Q: The target is a DUF732 domain-containing protein from Ornithinimicrobium: MNQAAVDQVAESSAAPLPADDAAVTTVAGSPEERYLASVRRMAAAEGKPDEQLLFIGNDVCTKLDEGTTIGELALRAQTVEGTDEQELAASQIVVAIYTLCPEQLPALAEFTEEQAAEQTN

The starting binder is this nanobody, numbered sequentially along its chain: QVKLEESGGGLVQAGRSLRLSCAASEHILYILAMGWFRQAPGKERESVAVINLVTGSTSYADSVKGRFTISRDNAKKTLYLQMNSLKPEDTAVYYCAAQDLLSRTFSSWGQGTQVTVSS

In silico complex, binder last:
């Protein structure tokens, strides 16, 4: 019997995302479990198997390790059809960095600061 | 879709304090920074304070340094602006805004809350 699993409100449907707060690093578990728990809060994750969601998260980490920039990944996410799908793609990038490849956190921080500097007026 | 709602504005005497709040209505998994901006009548909107959500670092406009403090609560759904030693020049509509991965700019904005500082 898993007490941590029973803290969630009982939900009879697999369709809606839970209304829980999205503090990515507060969920106990392996990196993959934390990644999945976070991205499944996005509407477009409904109906996608864990393996598919994890493949994309791991691919984000591989591409970053190979030299793809966060800006390039963000641009690719913008090409996805549908607002819900774009939001999932963006969430997979950010959540993968926080959970699956946290060594990339300095790159995310730098990307964020570069965007702020460009908004100086 | 992130929706932002400001509160805490009002009329206050110079030298007094106000605390503004910004509540986020939904998950913000892809939000990278948040900030407070203000616009006085007839002037351009200006950045007041920004917090980088990845590092926690903050930046402030020169005109408010030492008087204003940006922060967020433990649940990370509410952003605050503590405004001390208010001056008539601080009179403006104050906006909460968020920068996300997709737009690369501050693209999500609240409706604003009026702050009026009287002499």
């Amino acid at each position: 019997m898993n007490q941590a699993a029973v803290d969630q409100v009982a939900e009879s449907s697999a369709a809606p995302l839970p209304a829980d707060d999205a503090a990515v690093t507060t969920v106990a578990g392996s990196p993959e479990e934390r990644y999945l728990a976070s991205v499944r809060r996005m509407a477009a994750a409904e109906g996608k198997p864990d393996e598919q969601l994890l493949f994309i998260g791991n691919d984000v980490c591989t591409k970053l390790d190979e030299g793809t920039t966060i800006g390039e990944l963000a641009l690719r996410a913008q090409t996805v059809e549908g607002t819900d799908e774009q939001e999932l793609a963006a969430s997979q990038i950010v959540v993968a960095i926080y959970t699956l490849c946290p060594e990339q956190l300095p790159a995310l921080a730098e990307f964020t600061e570069e965007q702020a500097a460009e908004q100086t007026n | 879709q992130v929706k932002l709602e400001e509160s805490g504005g009002g009329l206050v005497q110079a030298g007094r304090s106000l605390r503004l709040s910004c509540a986020a209505s939904e998950h913000i998994l892809y939000i990278l920074a948040m900030g407070w901006f203000r616009q006085a009548p007839g002037k351009e909107r200006e950045s007041v304070a920004v917090i980088n959500l990845v590092t926690g670092s903050t930046s402030y406009a020169d005109s408010v340094k030492g008087r204003f403090t940006i922060s967020r609560d433990n649940a990370k759904k509410t952003l605050y602006l503590q405004m001390n030693s208010l001056k008539p020049e601080d009179t403006a509509v104050y906006y909460c805004a968020a920068q996300d991965l997709l737009s690369r700019t501050f693209s999500s904005w609240g409706q604003g809350t009026q702050v009026t500082v009287s002499s």

A: All structures and binding effects here are model predictions, so experiments could tell a different story.

Q: What does T105->V do in the binder's CDR3?

A: T105 rests against the target's Q119. By the model, the candidate is about as likely to bind as the starting design, which remains the parent. Valine keeps that contact, suggesting the threonine hydroxyl adds little.

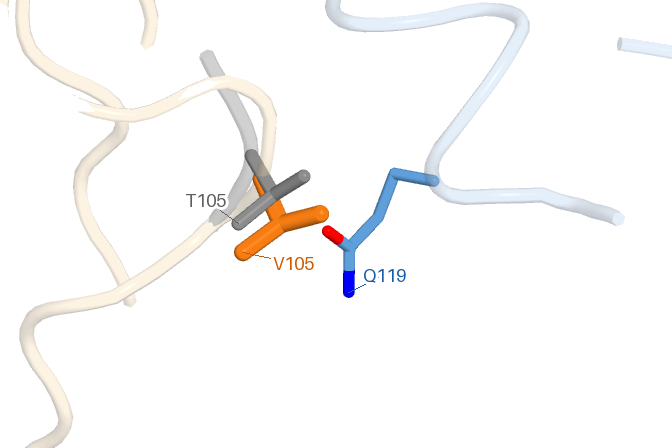
T105->V beside target Q119, with the old binder laid onto the new pose, the old side chain gray, the new one orange and target residues blue. The close-ups each come from a single predicted structure, whose polar contacts are dashed; the text counts only contacts that most of the models share.

Q: And pairing T105->V with L102->T, also in CDR3?

A: L102 lies against the target's A77, Q86 and A90 and makes a backbone hydrogen bond to Q78. The model finds this pair less likely to bind. Threonine keeps the bond but loses the packing, while V105 only grazes target Q119. Since T105->V alone is neutral, the loss of leucine's nonpolar reach is the probable cause.

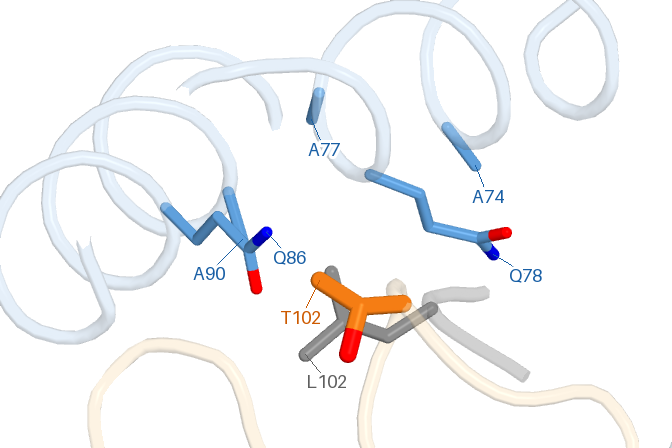
L102->T among target A74, A77, Q78, Q86 and A90.

Q: What about I28->T in CDR1 with S57->R in CDR2?

A: I28 has no lasting target contact, and S57 just brushes the target's E113. This candidate is more likely to bind, by the model, and becomes the parent. T28 still makes no steady contact, while R57 forms a salt bridge with E113. That charge pairing is a plausible reason, though neither mutation is tested alone.

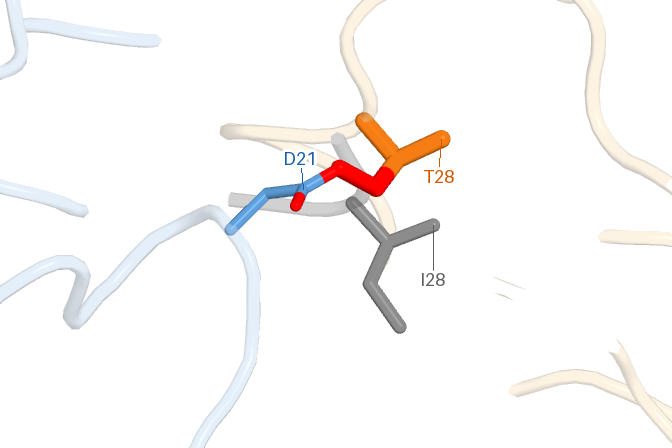
I28->T shown with target D21.

Q: How does V54->I in CDR2 fare alongside L102->G?

A: V54 sits on the target's L108 and A109, and L102 on its Q78, Q86 and A90. Predicted binding becomes far less likely. The model cannot place the binder with confidence, so there are no new contacts to interpret. Glycine removes a packing side chain and may loosen CDR3, but isoleucine's added bulk could also matter.

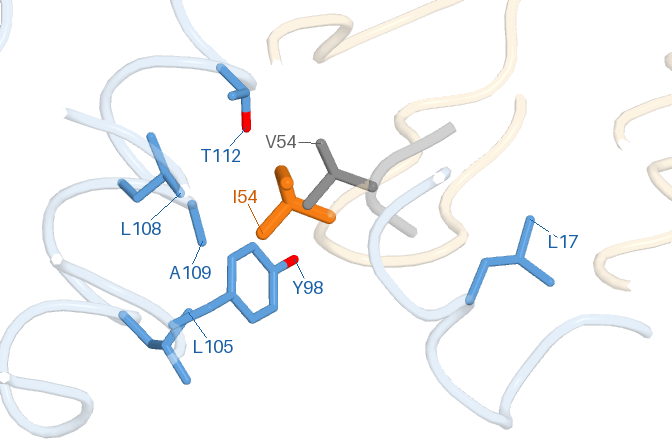
V54->I with target residues including Y98, L108, A109 and T112.

Q: Suppose V54->Y comes with R104->K in CDR3?

A: V54 meets the target's L108 and A109, while R104 leans on its F111 and Q115. The candidate is less likely to bind in the model. In a shifted pose, Y54 reaches target V94, Y98, L108 and T112, and K104 trades arginine's packing for a backbone hydrogen bond to target Q119. Binder Q99 also leaves Q115. The larger ring may displace the binder, although the two effects cannot be separated.

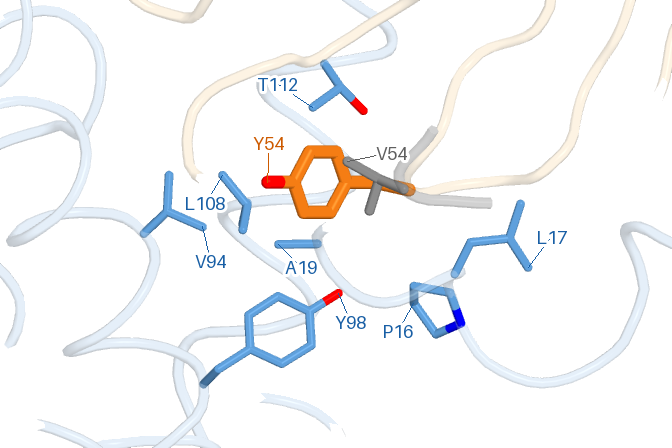
V54->Y with target residues including V94, Y98, L108 and T112.

Q: What happens with A33->R in CDR1 and T105->G?

A: A33 makes no consistent contact, and T105 only skims the target's Q119 in this parent. The model rates the pair more likely to bind, and both mutations carry forward. As the pose adjusts, R33 reaches target A116 and binder R104 gains a backbone hydrogen bond to Q119, which G105 hardly meets. Arginine's reach, glycine's backbone freedom or both could be responsible.

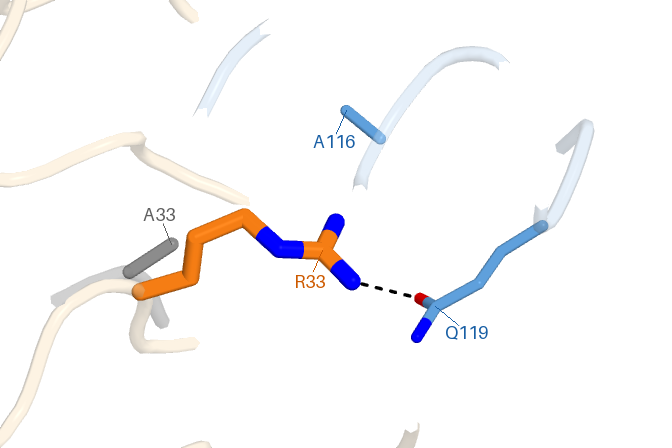
A33->R near target A116 and Q119.

Q: What does Y30->R do in CDR1?

A: Y30 covers the target's M42, E87, A90 and S91 and hydrogen-bonds to E87. The modelled chance of binding hardly moves, so the parent keeps tyrosine. R30 forms a salt bridge with E87 and still meets A90, but gives up M42 and S91. The charge pair may offset the lost ring packing.

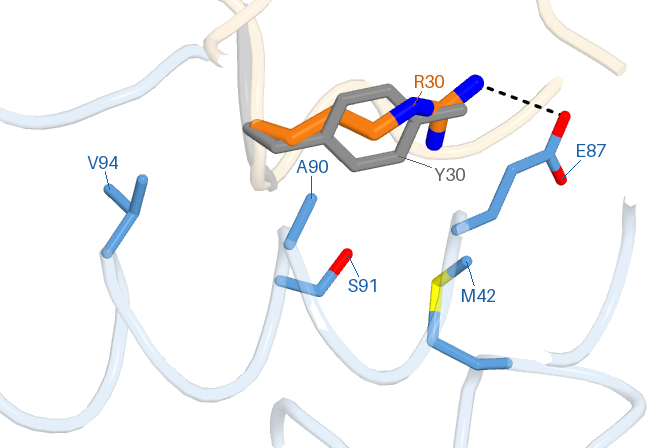
Y30->R among target M42, E87, A90, S91 and V94.

Q: And Y30->F together with L102->G?

A: Y30 hydrogen-bonds to the target's E87, and L102 now nestles among its A74, Q78, Q86 and A90. Binding is less likely, according to the model. The pose moves, and F30 retains most of the packing but has no hydroxyl for E87. G102 keeps only the backbone bond to Q78. Either loss could account for the decline.

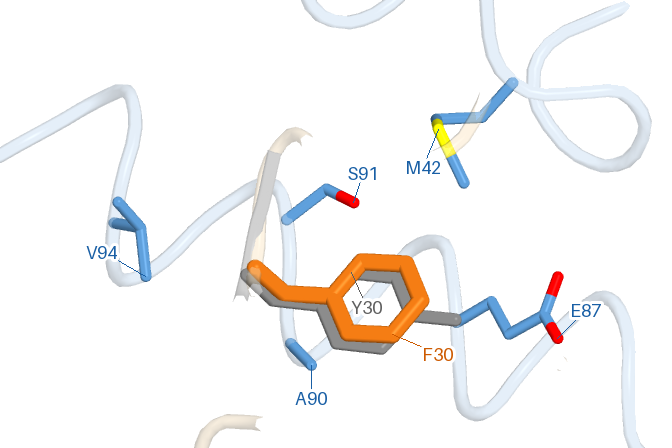
Y30->F among target M42, E87, A90, S91 and V94.

Q: What if Y30->F is combined with L101->R in CDR3?

A: Y30 lies by the target's E87, and L101 occupies a nonpolar patch of target A74, A90, I93, V94 and F111. This candidate is predicted to be less likely to bind. The binder repositions, putting R101 against E87 and A90 and F30 against target V94 and V95, while binder L102 loses its bond to target Q78. The patch probably disfavors a charged group, though the missing tyrosine hydroxyl may contribute.

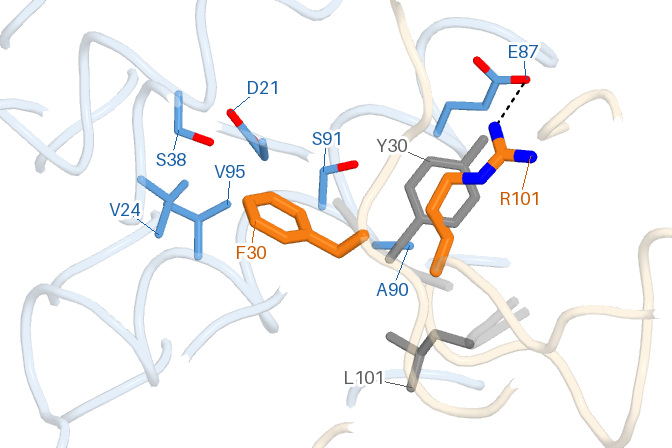
Y30->F and L101->R with target residues including E87, A90, S91 and V95.

Q: How about L101->H with G105->S?

A: L101 fills that same nonpolar patch, whereas G105 scarcely reaches the target's Q119. By the model, the result is far less likely to bind, and no reliable pose emerges. A polar histidine ring may be a poor substitute for leucine there, and serine could also restrict the loop's shape.

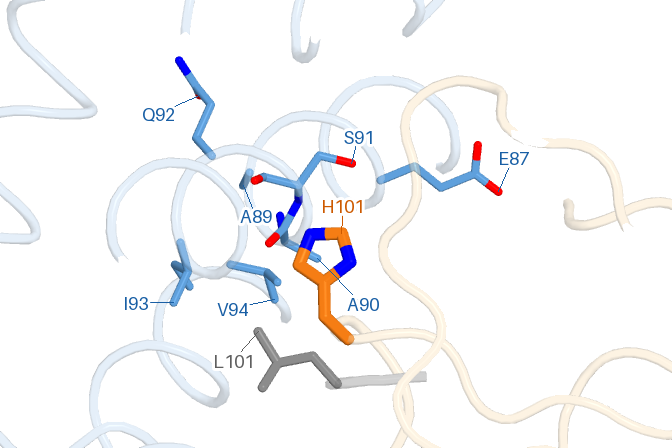
L101->H, laid onto the earlier design's pose, with target residues including A90, I93 and V94.

Q: What comes of R33->T alone?

A: R33 rests on the target's A116. The model sees essentially the same likelihood of binding, and arginine stays. T33 only grazes target T112, but in the shifted pose binder L32 and N52 gain packing with target L108 and T112, respectively. The A116 contact therefore looks dispensable, perhaps because neighbors compensate.

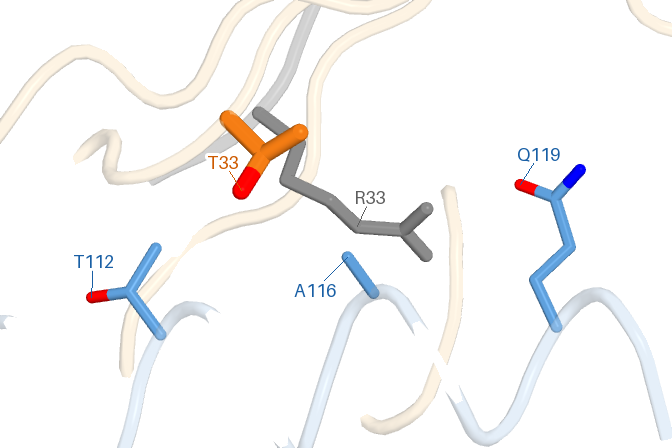
R33->T near target T112, A116 and Q119.

Q: What about T55->G in CDR2 with L102->P?

A: T55 touches the target's A109, and L102 supplies packing and the backbone bond to its Q78. The pair makes binding far less likely in the model. The pose changes, G55 loses contact, and P102 meets only Q78 and A90, without the bond. Proline has no backbone NH and constrains the loop, which may explain part of the drop alongside the loss at position 55.

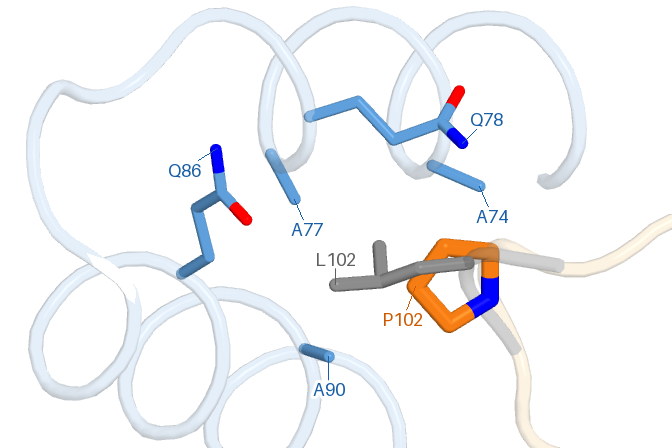
L102->P among target A74, A77, Q78, Q86 and A90.

Q: How does H27->D in CDR1 compare?

A: H27 lies against the target's R41 and hydrogen-bonds to its backbone. The candidate is about as likely to bind as the parent, by the model, and is not adopted. D27 stays against R41 in a shifted pose and forms a salt bridge, apparently exchanging one polar interaction for another of similar worth.

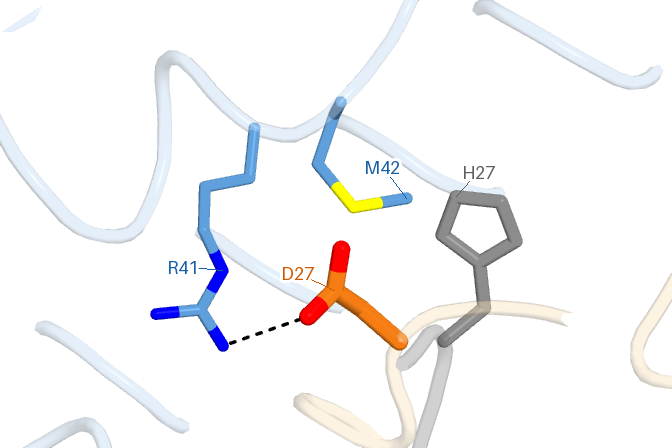
H27->D beside target R41 and M42.

Q: And R104->L?

A: In this parent, R104 has a salt bridge with the target's E118 and a backbone hydrogen bond to its Q119. Predicted binding is about equally likely, so the parent stands. L104 loses both interactions and just brushes target Q115 as the binder resettles. Those polar links near the target's chain end seem to contribute little overall.

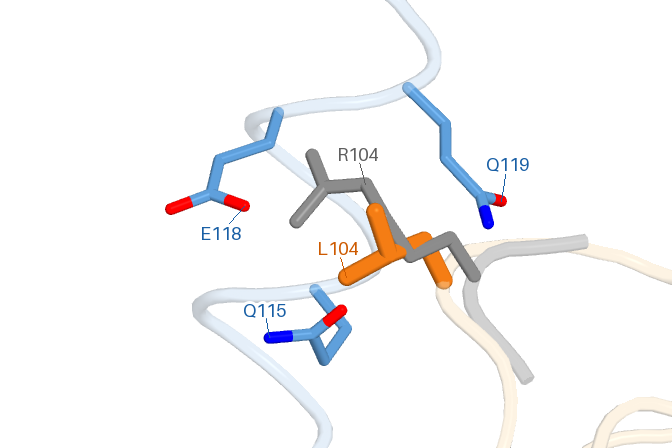
R104->L near target Q115, E118 and Q119.

Q: What happens with T28->F and V54->F?

A: T28 has no stable partner, while V54 fits against the target's L108, A109 and T112. The model judges this candidate far less likely to bind. F28 merely skims target E87, and F54 spreads across target V94, Y98, L108 and T112. With the pose altered, binder T55 leaves A109 and binder L101 leaves V94. The resemblance to V54->Y suggests that a ring here disturbs the fit, but neither candidate isolates it.

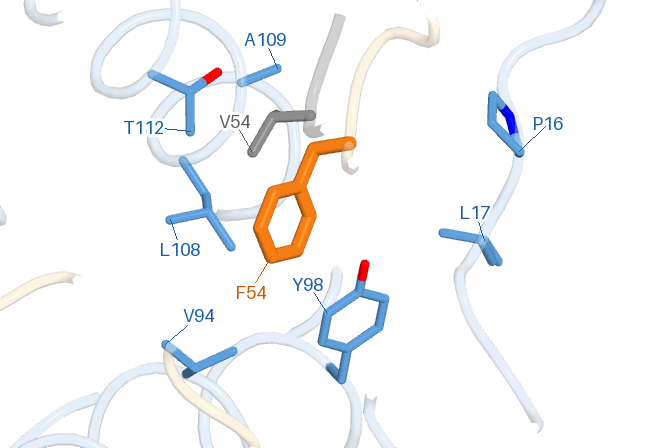
V54->F with target residues including V94, Y98, L108, A109 and T112.

Q: What does L53->F do in CDR2?

A: L53 makes only glancing contact with the target's P18. Binding is neither clearly more nor less likely in the model, and leucine is retained. The pose shifts, with F53 just reaching target Y98 and binder N74 hydrogen-bonding to the backbone of target A19. Position 53 seems peripheral enough to accommodate a ring.

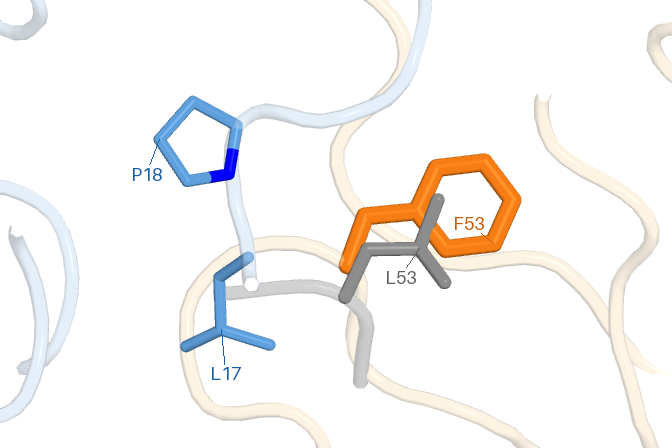
L53->F near target L17 and P18.

Q: How does Q99->K in CDR3 fare?

A: Q99 now only grazes the target's Q115. By the model, this candidate is more likely to bind, and it becomes the parent. K99 lies along Q115 and hydrogen-bonds to it, plausibly because lysine reaches farther. The pose also shifts, bringing binder L29 onto target D21 and framework R72 into a salt bridge with target D20, while binder L101 leaves target V94. Some of the benefit may therefore be indirect.

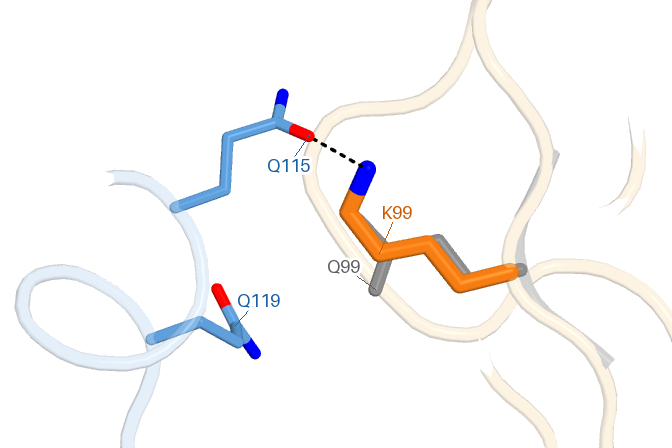
Q99->K beside target Q115 and Q119.

Q: What about R57->W?

A: In the current pose, R57 has only slight contact with the target's Q8, V9 and E113. The mutation leaves the binder far less likely to bind, by the model. W57 finds no steady partner and the pose moves, costing binder L29 its contacts with target D21 and S91, and binder N52 its hydrogen bond to target T112. Arginine's faint contacts do not explain so large a drop, though its charge near E113 or tryptophan's bulk may influence orientation.

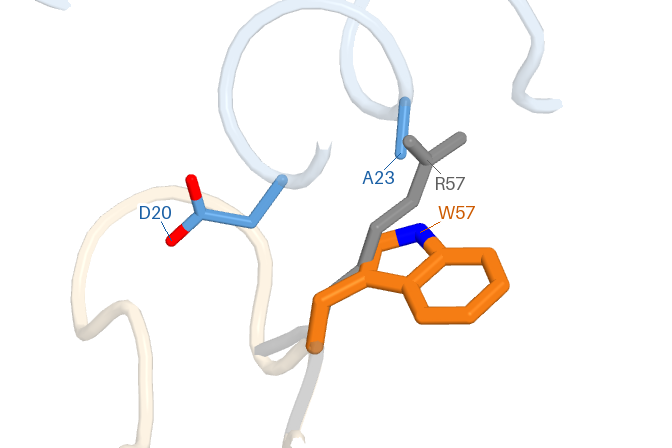
R57->W with target D20 and A23, the old binder laid onto the new pose.

Q: And L102->E with R104->K?

A: L102 sits among the target's A74, Q78, Q86 and A90, while R104 now scarcely meets its Q119. The prediction is that binding becomes far less likely. E102 keeps the backbone bond and touches target A77, Q78 and A90, and K104 rests on target E118. Placing a carboxylate among alanines is probably costly, though the lysine's share is unresolved.

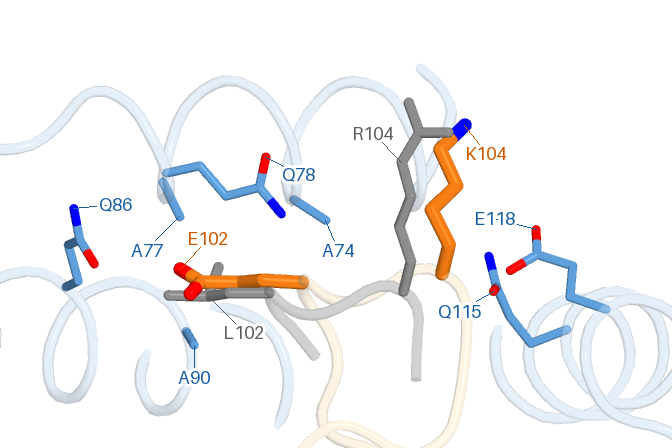
L102->E and R104->K with target residues including A77, Q78, A90 and E118.

Q: Which design comes out best overall?

A: The one carrying I28->T, A33->R, S57->R, Q99->K and T105->G. By the model, it is far more likely to bind than the start, and its interface is confidently predicted. Its sequence is: QVKLEESGGGLVQAGRSLRLSCAASEHTLYILRMGWFRQAPGKERESVAVINLVTGRTSYADSVKGRFTISRDNAKKTLYLQMNSLKPEDTAVYYCAAKDLLSRGFSSWGQGTQVTVSS

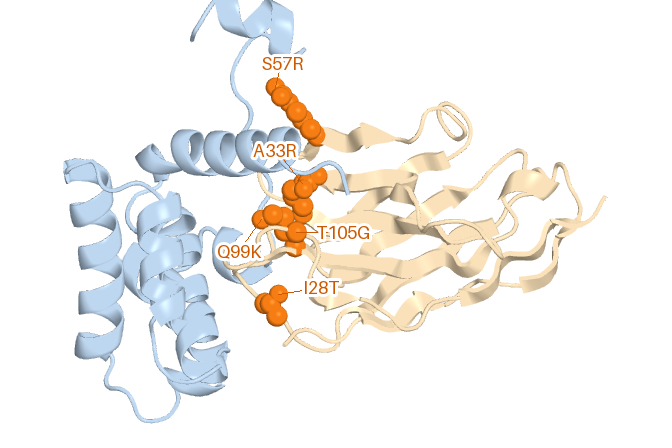
The whole final complex, with the target pale blue, the binder pale orange and side chains that differ from the start as orange spheres.

Q: So what does this target want from a binder?

A: The predictions favor leucines at binder positions 101 and 102. L101 covers the target's A74, A90, I93 and F111, and L102 packs beside it with a backbone bond to target Q78. Every candidate replacing either is predicted less likely to bind, although each carries a second mutation. In CDR1, position 30 seems to suit a side chain that both packs and bonds to target E87, as tyrosine and arginine do. In CDR2, compact V54 is favored against target L108, A109 and T112, with binder N52 and T55 supplying hydrogen bonds nearby.

Around that core, the model prefers lysine at binder position 99, reaching target Q115, and arginine over tryptophan at 57. Binder positions 27, 33, 53, 104 and 105 each tolerate a single substitution. The predictions argue against charged or polar replacements for the two leucines, glycine or proline at 102, tryptophan at 57 and, more tentatively, aromatic rings at 54 or phenylalanine at 30.